# Substitutions in a nanobody against a TIGR03086 family protein

The target was a TIGR03086 family protein from Actinomycetes.

Target sequence: MTSPRDLSPAAVQLAALARGVREDDLLWPTPSSNYLVGDLLEHVDGLSRGLQAAARKESVPQDELRDGDRHQLRPGWGDRITEQLDHLVRAWAEPDAWEGETVEGGVPLPASMAGMFVLDELVVHGWELARATGQPFEASAEDVSALIAFLESLPPMEDSEGLFDPPVPIADSAPAQDRLIALTGRDPSWSDGSAPAR

Starting nanobody, numbered sequentially rather than by an antibody scheme: QVQLQESGGGLVQAGGSLRLSCAASERFFRSFMNGWYRQAPGKEREFVATILFEGETSYADSVKGRFTISRDNAKNTVYLQMNSLKPEDTAVYYCAAFYYNRGRILIYWGQGTQVTVSS

The predicted pose of the binder on its target:
């Protein structure tokens, strides 16, 4: 069984990255083909409520879950995201949050698995945001190791003709963070093709 | 595309048993979790049972001890054995397959099979 994990390192970095996004960045592409930076920010801005509820064994109505739409992004996202991610960390720090069963995205599942999905979202969205906006990113070695082990424990995906994004091929000798990103179906060397770091 | 097909529903007297089956397409059975849900007329769809890829199971309180979820990976089939059925178990039963892709849980639903328990 998975022991409780401290989400602080991933949450603090994601919050700092969100603070670093400027108005001029909002229309830049991200490693997620469906998201511009503003869409990803709006997704991050809204994700904490459902993920906090999972820590408390509660569900949220489907109409409160948002899928990332830059046209819904409100000003002041940096402070708002920082506060919400702090609440998320505190919710998952409670002794019972990792025990038993919970609901995430309308799905009943083991709380320990839900917690690992939360960690995955924090780390991967941090990486995506950093990559899209030219900000530095470094996940903790503990988080990277735990996520690799977790994702490798899930059944492998077969070729789905584009329905799923299978792991990207990568050398076993690549840095651990790159191997994690590849496991999530993302290209660790992704760039928008020309933009220099700012 | 994942396709799920339930079978085994029907009419049964209270105290009886039914076994539901959910067959998946050959291409996409390997989900991290499979489940059964049900929806009675005028009510929301509710959780009944889940089984993880490694075999761990979970049940709604209302069915614990009476229902058993199982999976046969060789046949790409998930089962729900329902014993000691009660009129309140009357519902359309749906199977579901759950995938984790790009940080999201994706849910694929079957068409549903009617279970009616008469008193």
């Amino acid at each position: 069984m998975t022991s409780p994990r401290d989400l602080s390192p991933a949450a603090v970095q994601l919050a700092a990255l969100a603070r670093g996004v400027r108005e001029d960045d909002l229309l830049w592409p991200t490693p997620s083909s469906n998201y511009l930076v503003g869409d990803l920010l709006e997704h991050v801005d809204g994700l904490s409520r459902g993920l906090q509820a999972a820590a408390r064994k509660e569900s949220v109505p489907q109409d409160e879950l948002r899928d990332g739409d830059r046209h819904q992004l409100r000003p002041g996202w940096g402070d708002r995201i920082t506060e919400q991610l702090d609440h998320l960390v505190r919710a998952w720090a409670e002794p019972d949050a990792w025990e038993g069963e919970t609901v995430e995205g309308g799905v009943p599942l083991p709380a320990s698995m839900a917690g690992m999905f939360v960690l995955d979202e924090l780390v991967v969205h941090g990486w995506e945001l950093a990559r899209a906006t030219g900000q530095p990113f470094e996940a903790s070695a503990e988080d990277v190791s735990a996520l690799i082990a977790f994702l490798e424990s899930l059944p492998p995906m077969e070729d789905s003709e584009g329905l799923f994004d299978p792991p990207v091929p990568i050398a076993d000798s690549a840095p651990a963070q790159d191997r994690l990103i590849a496991l999530t179906g993302r290209d660790p060397s992704w760039s928008d093709g020309s933009a220099p770091a700012r | 595309q994942v396709q799920l097909q339930e079978s085994g529903g029907g009419l049964v007297q209270a105290g009886g048993s039914l076994r539901l089956s959910c067959a998946a397409s050959e291409r996409f059975f390997r989900s991290f979790m499979n489940g059964w849900y049900r929806q009675a007329p005028g009510k929301e769809r509710e959780f009944v049972a889940t089984i993880l890829f490694e075999g761990e199971t979970s049940y709604a309180d209302s069915v614990k001890g009476r229902f058993t979820i199982s999976r046969d990976n060789a046949k790409n089939t998930v089962y729900l054995q329902m014993n000691s059925l009660k009129p309140e178990d009357t519902a359309v039963y749906y199977c579901a397959a759950f995938y984790y892709n790009r940080g999201r849980i994706l849910i694929y639903w079957g068409q549903g099979t009617q279970v009616t328990v008469s008193s």

All structures and effects of sequence changes were inferred from computational predictions, not measured.

## Aromatic and polar contacts of the three loops

Carrying leucine 52 to isoleucine and tyrosine 100 to aspartate, the first candidate formed a complex predicted to be less stable than that of its parent, the starting design. In CDR3, Tyr100 had lain against target Phe117, Leu151 and Leu154 and hydrogen-bonded to target Asp120. Aspartate kept only the Phe117 contact and put a negative charge beside Asp120. In CDR2, Ile52 retained target Pro110 but lost Met113. Either substitution could have been responsible, and neither was kept.

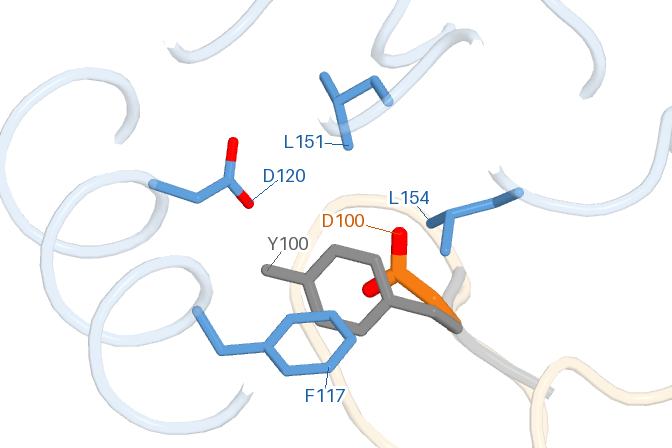
Tyrosine 100 to aspartate, with the old side chain gray, the new one orange, and target Phe117, Asp120, Leu151 and Leu154 blue. Each close-up shows one of several predicted models, with close polar atoms joined by dashes; the description keeps to bonds found in a majority of the models.

In the next candidate, arginine 102 to glutamate sharply lowered predicted binding. This CDR3 arginine had formed a salt bridge with target Asp165, although it also lay near the positive target Arg186. The candidate could not be placed reliably on the target, so repulsion between glutamate and Asp165 remained only a plausible explanation.

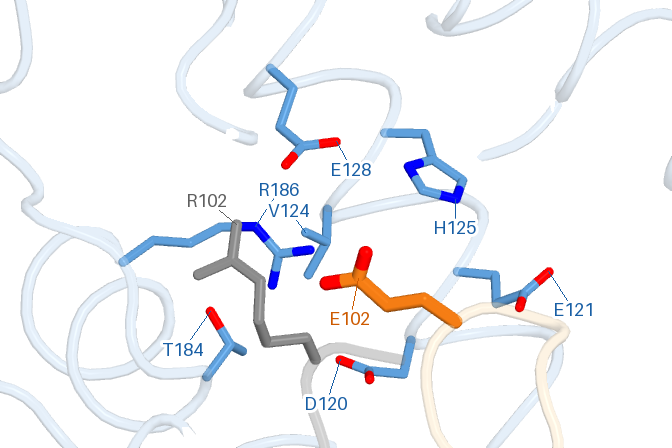
Arginine 102 to glutamate, overlaid on the parent's pose, near target Asp120, Glu121, Thr184 and Arg186.

Introduced together into CDR1, serine 31 to methionine and phenylalanine 32 to histidine severely compromised the predicted affinity. Ser31 had only grazed target Pro155, whereas Phe32 had rested against target Met113, Phe117 and Pro155. A polar histidine may have suited that hydrophobic patch poorly, but no dependable binding geometry emerged, and the bulkier methionine could also have contributed.

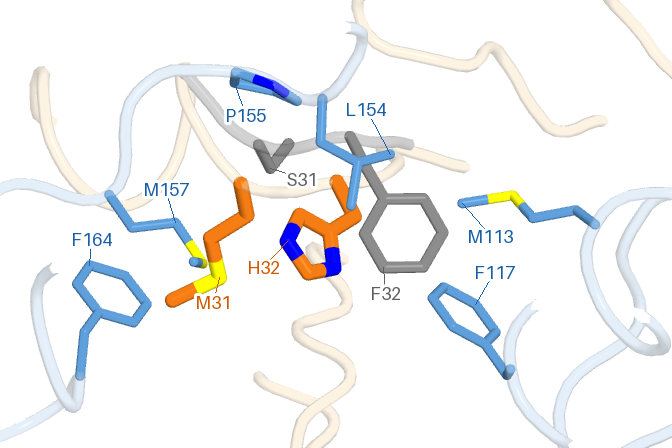
Phenylalanine 32 to histidine and serine 31 to methionine, near target Met113, Phe117 and Pro155.

With serine 58 to histidine in CDR2, the modelled complex appeared less stable than the parent's. Histidine preserved serine's hydrogen bond to target Glu101 and added packing against that residue and target Pro110. Elsewhere, however, binder Tyr108 lost contact with target Phe164. Accommodating the larger ring may have cost more than it gained locally.

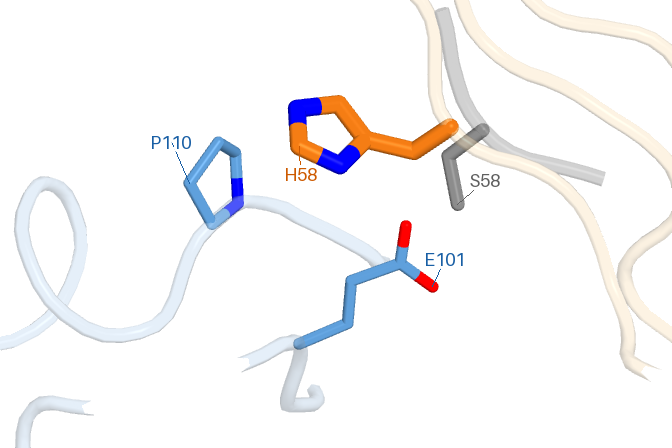
Serine 58 to histidine, beside target Glu101 and Pro110.

Changing tyrosine 100 to arginine and asparagine 101 to serine greatly weakened predicted binding. In the parent, Tyr100 had covered hydrophobic target side chains, while Asn101 had touched target Phe164 and hydrogen-bonded to the backbone of target Asp165. Arginine might have been expected to pair with target Asp120, but the candidate's placement was too uncertain to reveal new contacts. The starting design remained the parent.

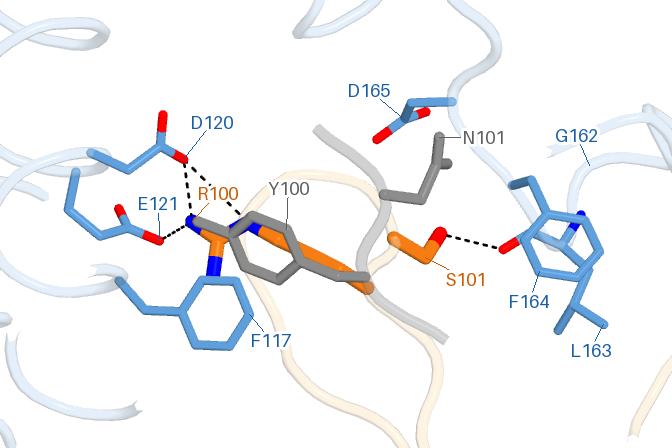
Tyrosine 100 to arginine and asparagine 101 to serine, near target Phe117, Asp120, Phe164 and Asp165.

## The middle of CDR3 and its surroundings

Introduced as a pair, methionine 33 to glycine and arginine 102 to asparagine improved the predicted affinity. Glycine gave up methionine's contact with target Leu109, which the neighboring CDR1 residue Phe32 took over. Binder Ile105 and Ile107 also gained contacts with target Glu104 and Gly106, respectively. Asn102 only brushed the target, losing the salt bridge to Asp165 but removing a positive charge near Arg186. Repacking, relief of repulsion or both may have helped, and this candidate became the parent.

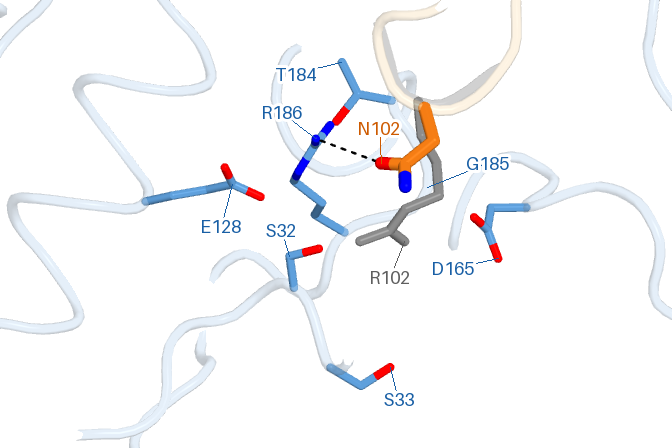
Arginine 102 to asparagine, near target Asp165, Thr184 and Arg186.

Carrying glycine 103 to threonine, the complex was predicted to be more stable than the parent's. Glycine had scarcely reached target Glu121. Threonine nestled against target Tyr35, His43 and His125 and hydrogen-bonded to target Arg186, while its backbone bonded to His43. Adding a small polar side chain here apparently outweighed losses elsewhere, including the bond from binder Asn101 to target Asp165. The substitution was carried forward.

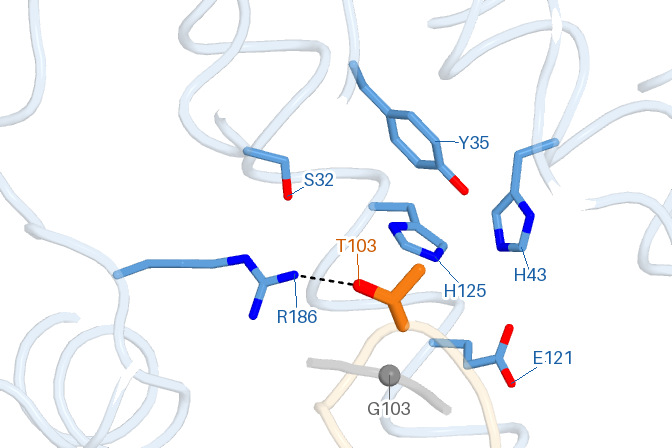
Glycine 103 to threonine, among target Tyr35, His43, His125 and Arg186.

Farther along CDR3, isoleucine 105 to arginine lowered predicted binding by a large margin. Isoleucine had leaned on target Glu104 and Phe117. Arginine still touched Phe117 and formed salt bridges with target Glu104 and Glu121. However, binder Thr103 lost its packing on target Tyr35 and its bond to His43, and binder Arg104 lost its salt bridge to target Asp67. The new charge pairs may not have repaid the cost of disturbing the loop and stripping water from charged groups.

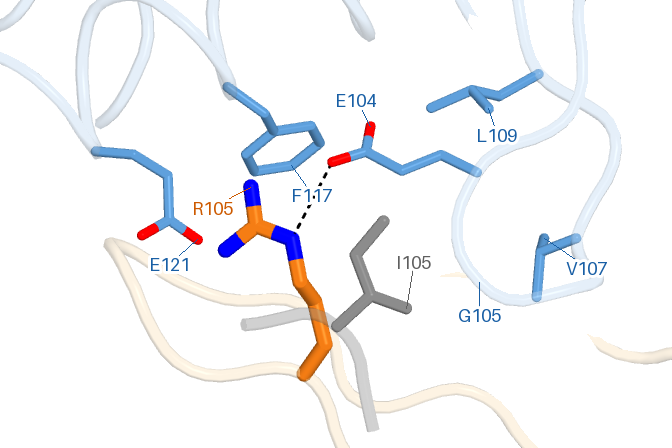
Isoleucine 105 to arginine, near target Glu104, Phe117 and Glu121.

Introduced into the same parent, threonine 103 to serine roughly conserved the predicted affinity. Serine lacked threonine's packing but kept the hydrogen bond to target Arg186 and added one to target Asp120. This suggested that the hydroxyl common to both residues mattered more than threonine's methyl group. Thr103 was retained.

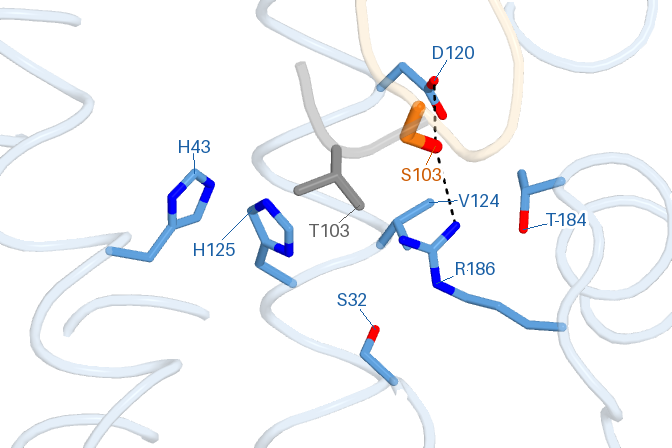
Threonine 103 to serine, near target His43, Asp120, His125 and Arg186.

## CDR1 and CDR3 along the target's loops

With glutamate 26 to lysine in CDR1, the modelled complex appeared about as stable as the parent's. Neither side chain made a lasting contact with the target, which probably explained why reversing the charge mattered so little despite the nearby target Glu161. The parent kept Glu26.

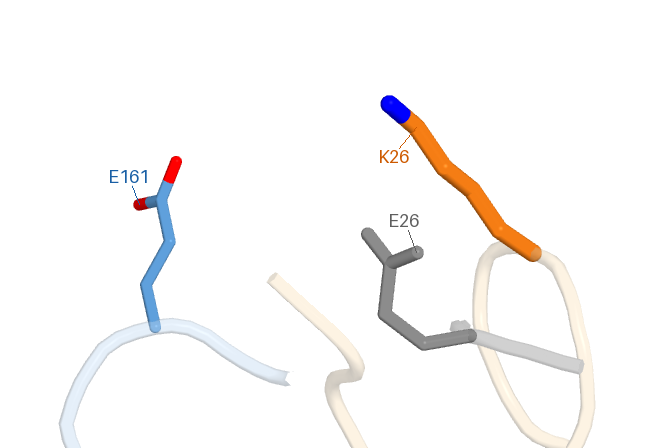
Glutamate 26 to lysine, shown with target Glu161.

In CDR3, asparagine 102 to tyrosine kept predicted binding steady. Asparagine had touched target Thr184 and bonded through its backbone to target Arg186. Tyrosine kept Thr184 and reached target Leu151, but neighboring Thr103 lost its packing on target Tyr35 and its bond to His43. Gains and losses may have cancelled, and the substitution was not adopted.

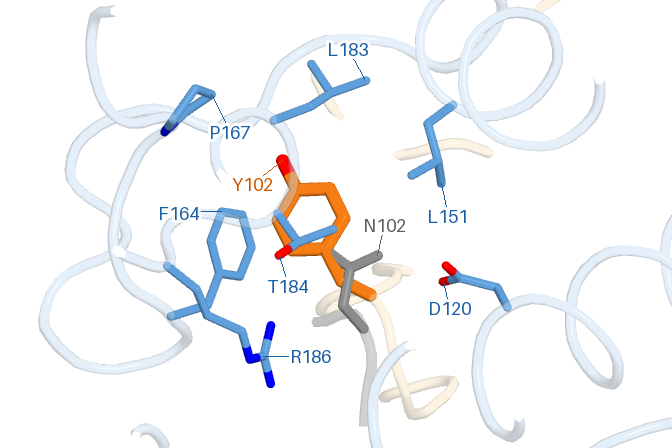
Asparagine 102 to tyrosine, near target Leu151, Thr184 and Arg186.

Placed in CDR1, phenylalanine 28 to proline left the expected affinity essentially unchanged. Phe28 had contacted target Ser160, Leu163 and Phe164 in the starting design, but had no persistent partner in the current parent. Proline found none either, so there was apparently little to lose. Phe28 stayed.

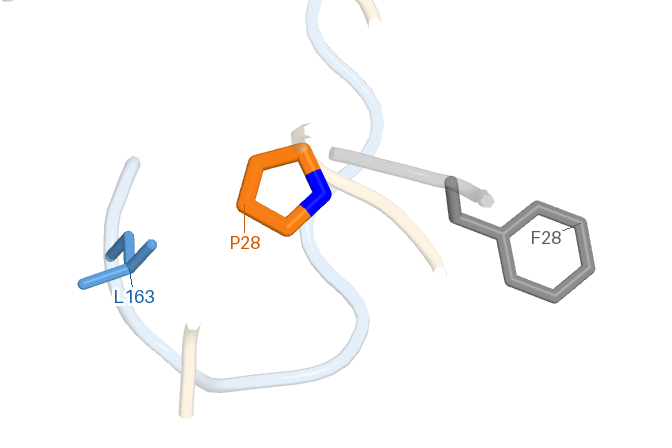
Phenylalanine 28 to proline, with the parent overlaid on the candidate's pose, near target Leu163.

Carrying phenylalanine 29 to arginine and arginine 30 to serine, the predicted complex appeared more stable than the parent's. Phe29 had made no consistent contact, and Arg30 had only skimmed target Pro155, Pro156 and Met157. Arg29 now formed a salt bridge with target Glu158, while Ser30 lay against Met157 and hydrogen-bonded to the backbone of Pro156 and Glu158. Binder Arg27 also paired with Glu158, and binder Glu26 bonded to target Ser160. A positive charge beside a short polar residue seemed to suit this acidic loop, and both substitutions passed into the new parent.

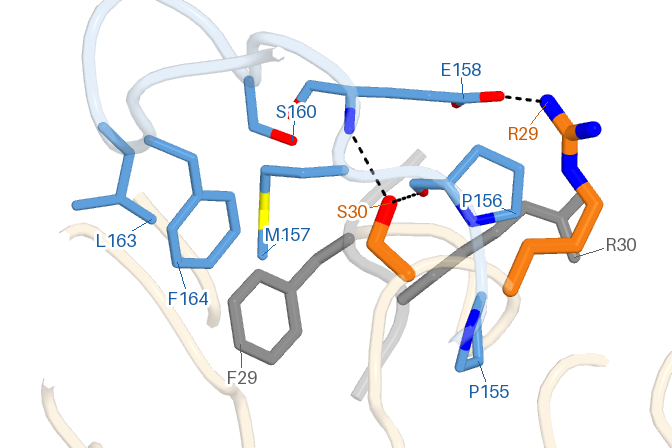
Phenylalanine 29 to arginine and arginine 30 to serine, beside target Pro156, Met157, Glu158 and Ser160.

## Aromatic and charged side chains of CDR3

Here phenylalanine 98 to threonine lowered predicted binding. Both residues touched target Val107, although the smaller threonine presumably covered it less well. Binder Val2, Glu26 and Arg27 lost their respective contacts with target Phe164, Ser160 and Glu158, but other contacts formed, leaving the cause unclear. Phe98 was kept.

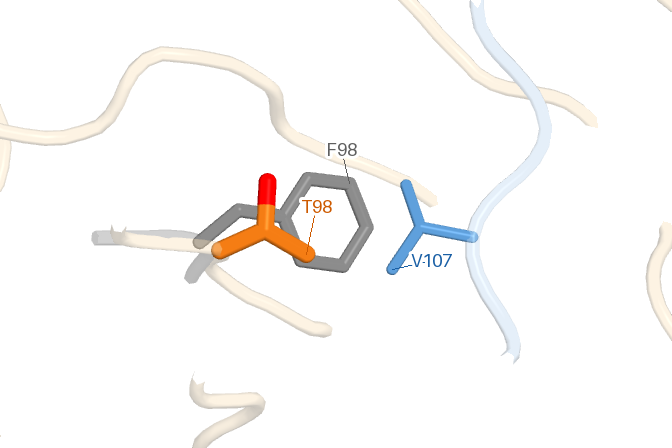
Phenylalanine 98 to threonine, beside target Val107.

Introduced together, tyrosine 100 to phenylalanine and tyrosine 108 to isoleucine gave a computed affinity close to the parent's. Phe100 stayed against target Phe117 and Asp120 and reached Glu121, but lost the hydrogen bond and the contacts with target Leu151 and Leu154. Ile108 kept target Leu163 and released Phe164. The hydroxyl of Tyr100 thus seemed dispensable, at least in this pairing. Neither substitution was adopted.

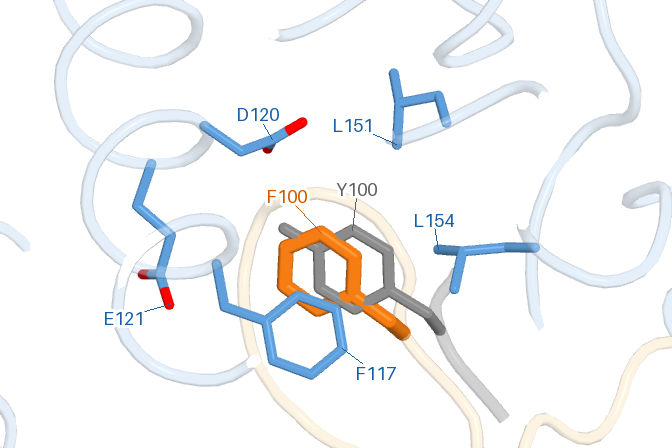
Tyrosine 100 to phenylalanine, near target Phe117, Asp120, Glu121, Leu151 and Leu154.

With arginine 104 to alanine, the modelled complex appeared about as stable as the parent's. Arginine had hydrogen-bonded to target Tyr35 and formed a salt bridge with target Asp67, whereas alanine had no stable partner. Those interactions may have contributed little, or new contacts from binder Asn102 to target Asp120 and Thr184 may have compensated. The parent was unchanged.

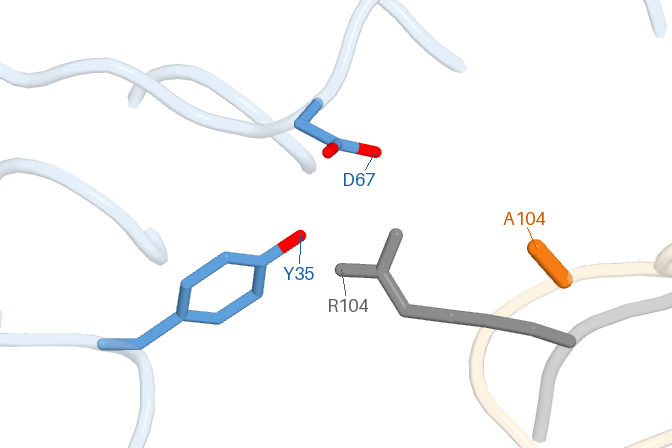
Arginine 104 to alanine, near target Tyr35 and Asp67.

## The interface as a whole

The best design carried Arg29, Ser30, Gly33, Asn102 and Thr103, and was predicted to bind far better than the starting nanobody.

Its sequence: QVQLQESGGGLVQAGGSLRLSCAASERFRSSFGNGWYRQAPGKEREFVATILFEGETSYADSVKGRFTISRDNAKNTVYLQMNSLKPEDTAVYYCAAFYYNNTRILIYWGQGTQVTVSS

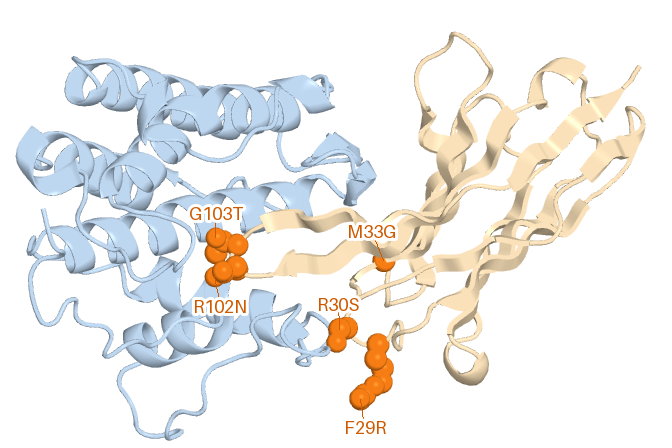
The final complex, with the target pale blue, the binder pale orange and the side chains that differ from the start as orange spheres.

The predictions favored a binder with hydrophobic side chains over target Val107, Leu109, Met113 and Phe117. These were supplied by Phe32, Phe98, Ile105 and an aromatic ring at position 100, although positions 32 and 100 were changed only alongside others.

Around that patch, they favored a small hydroxyl-bearing residue at binder position 103, facing target Arg186. They also favored two pairs whose members were not tested separately: Gly33 with a neutral residue at 102, and Arg29 with Ser30 against the target loop around Glu158. Binder positions 26, 28, 104 and 108 tolerated the replacements tried.

The predictions argued against glutamate at binder position 102, arginine at 105, histidine at 58 and threonine at 98. On the weaker evidence of paired substitutions, they also disfavored histidine at 32 and either charge at 100.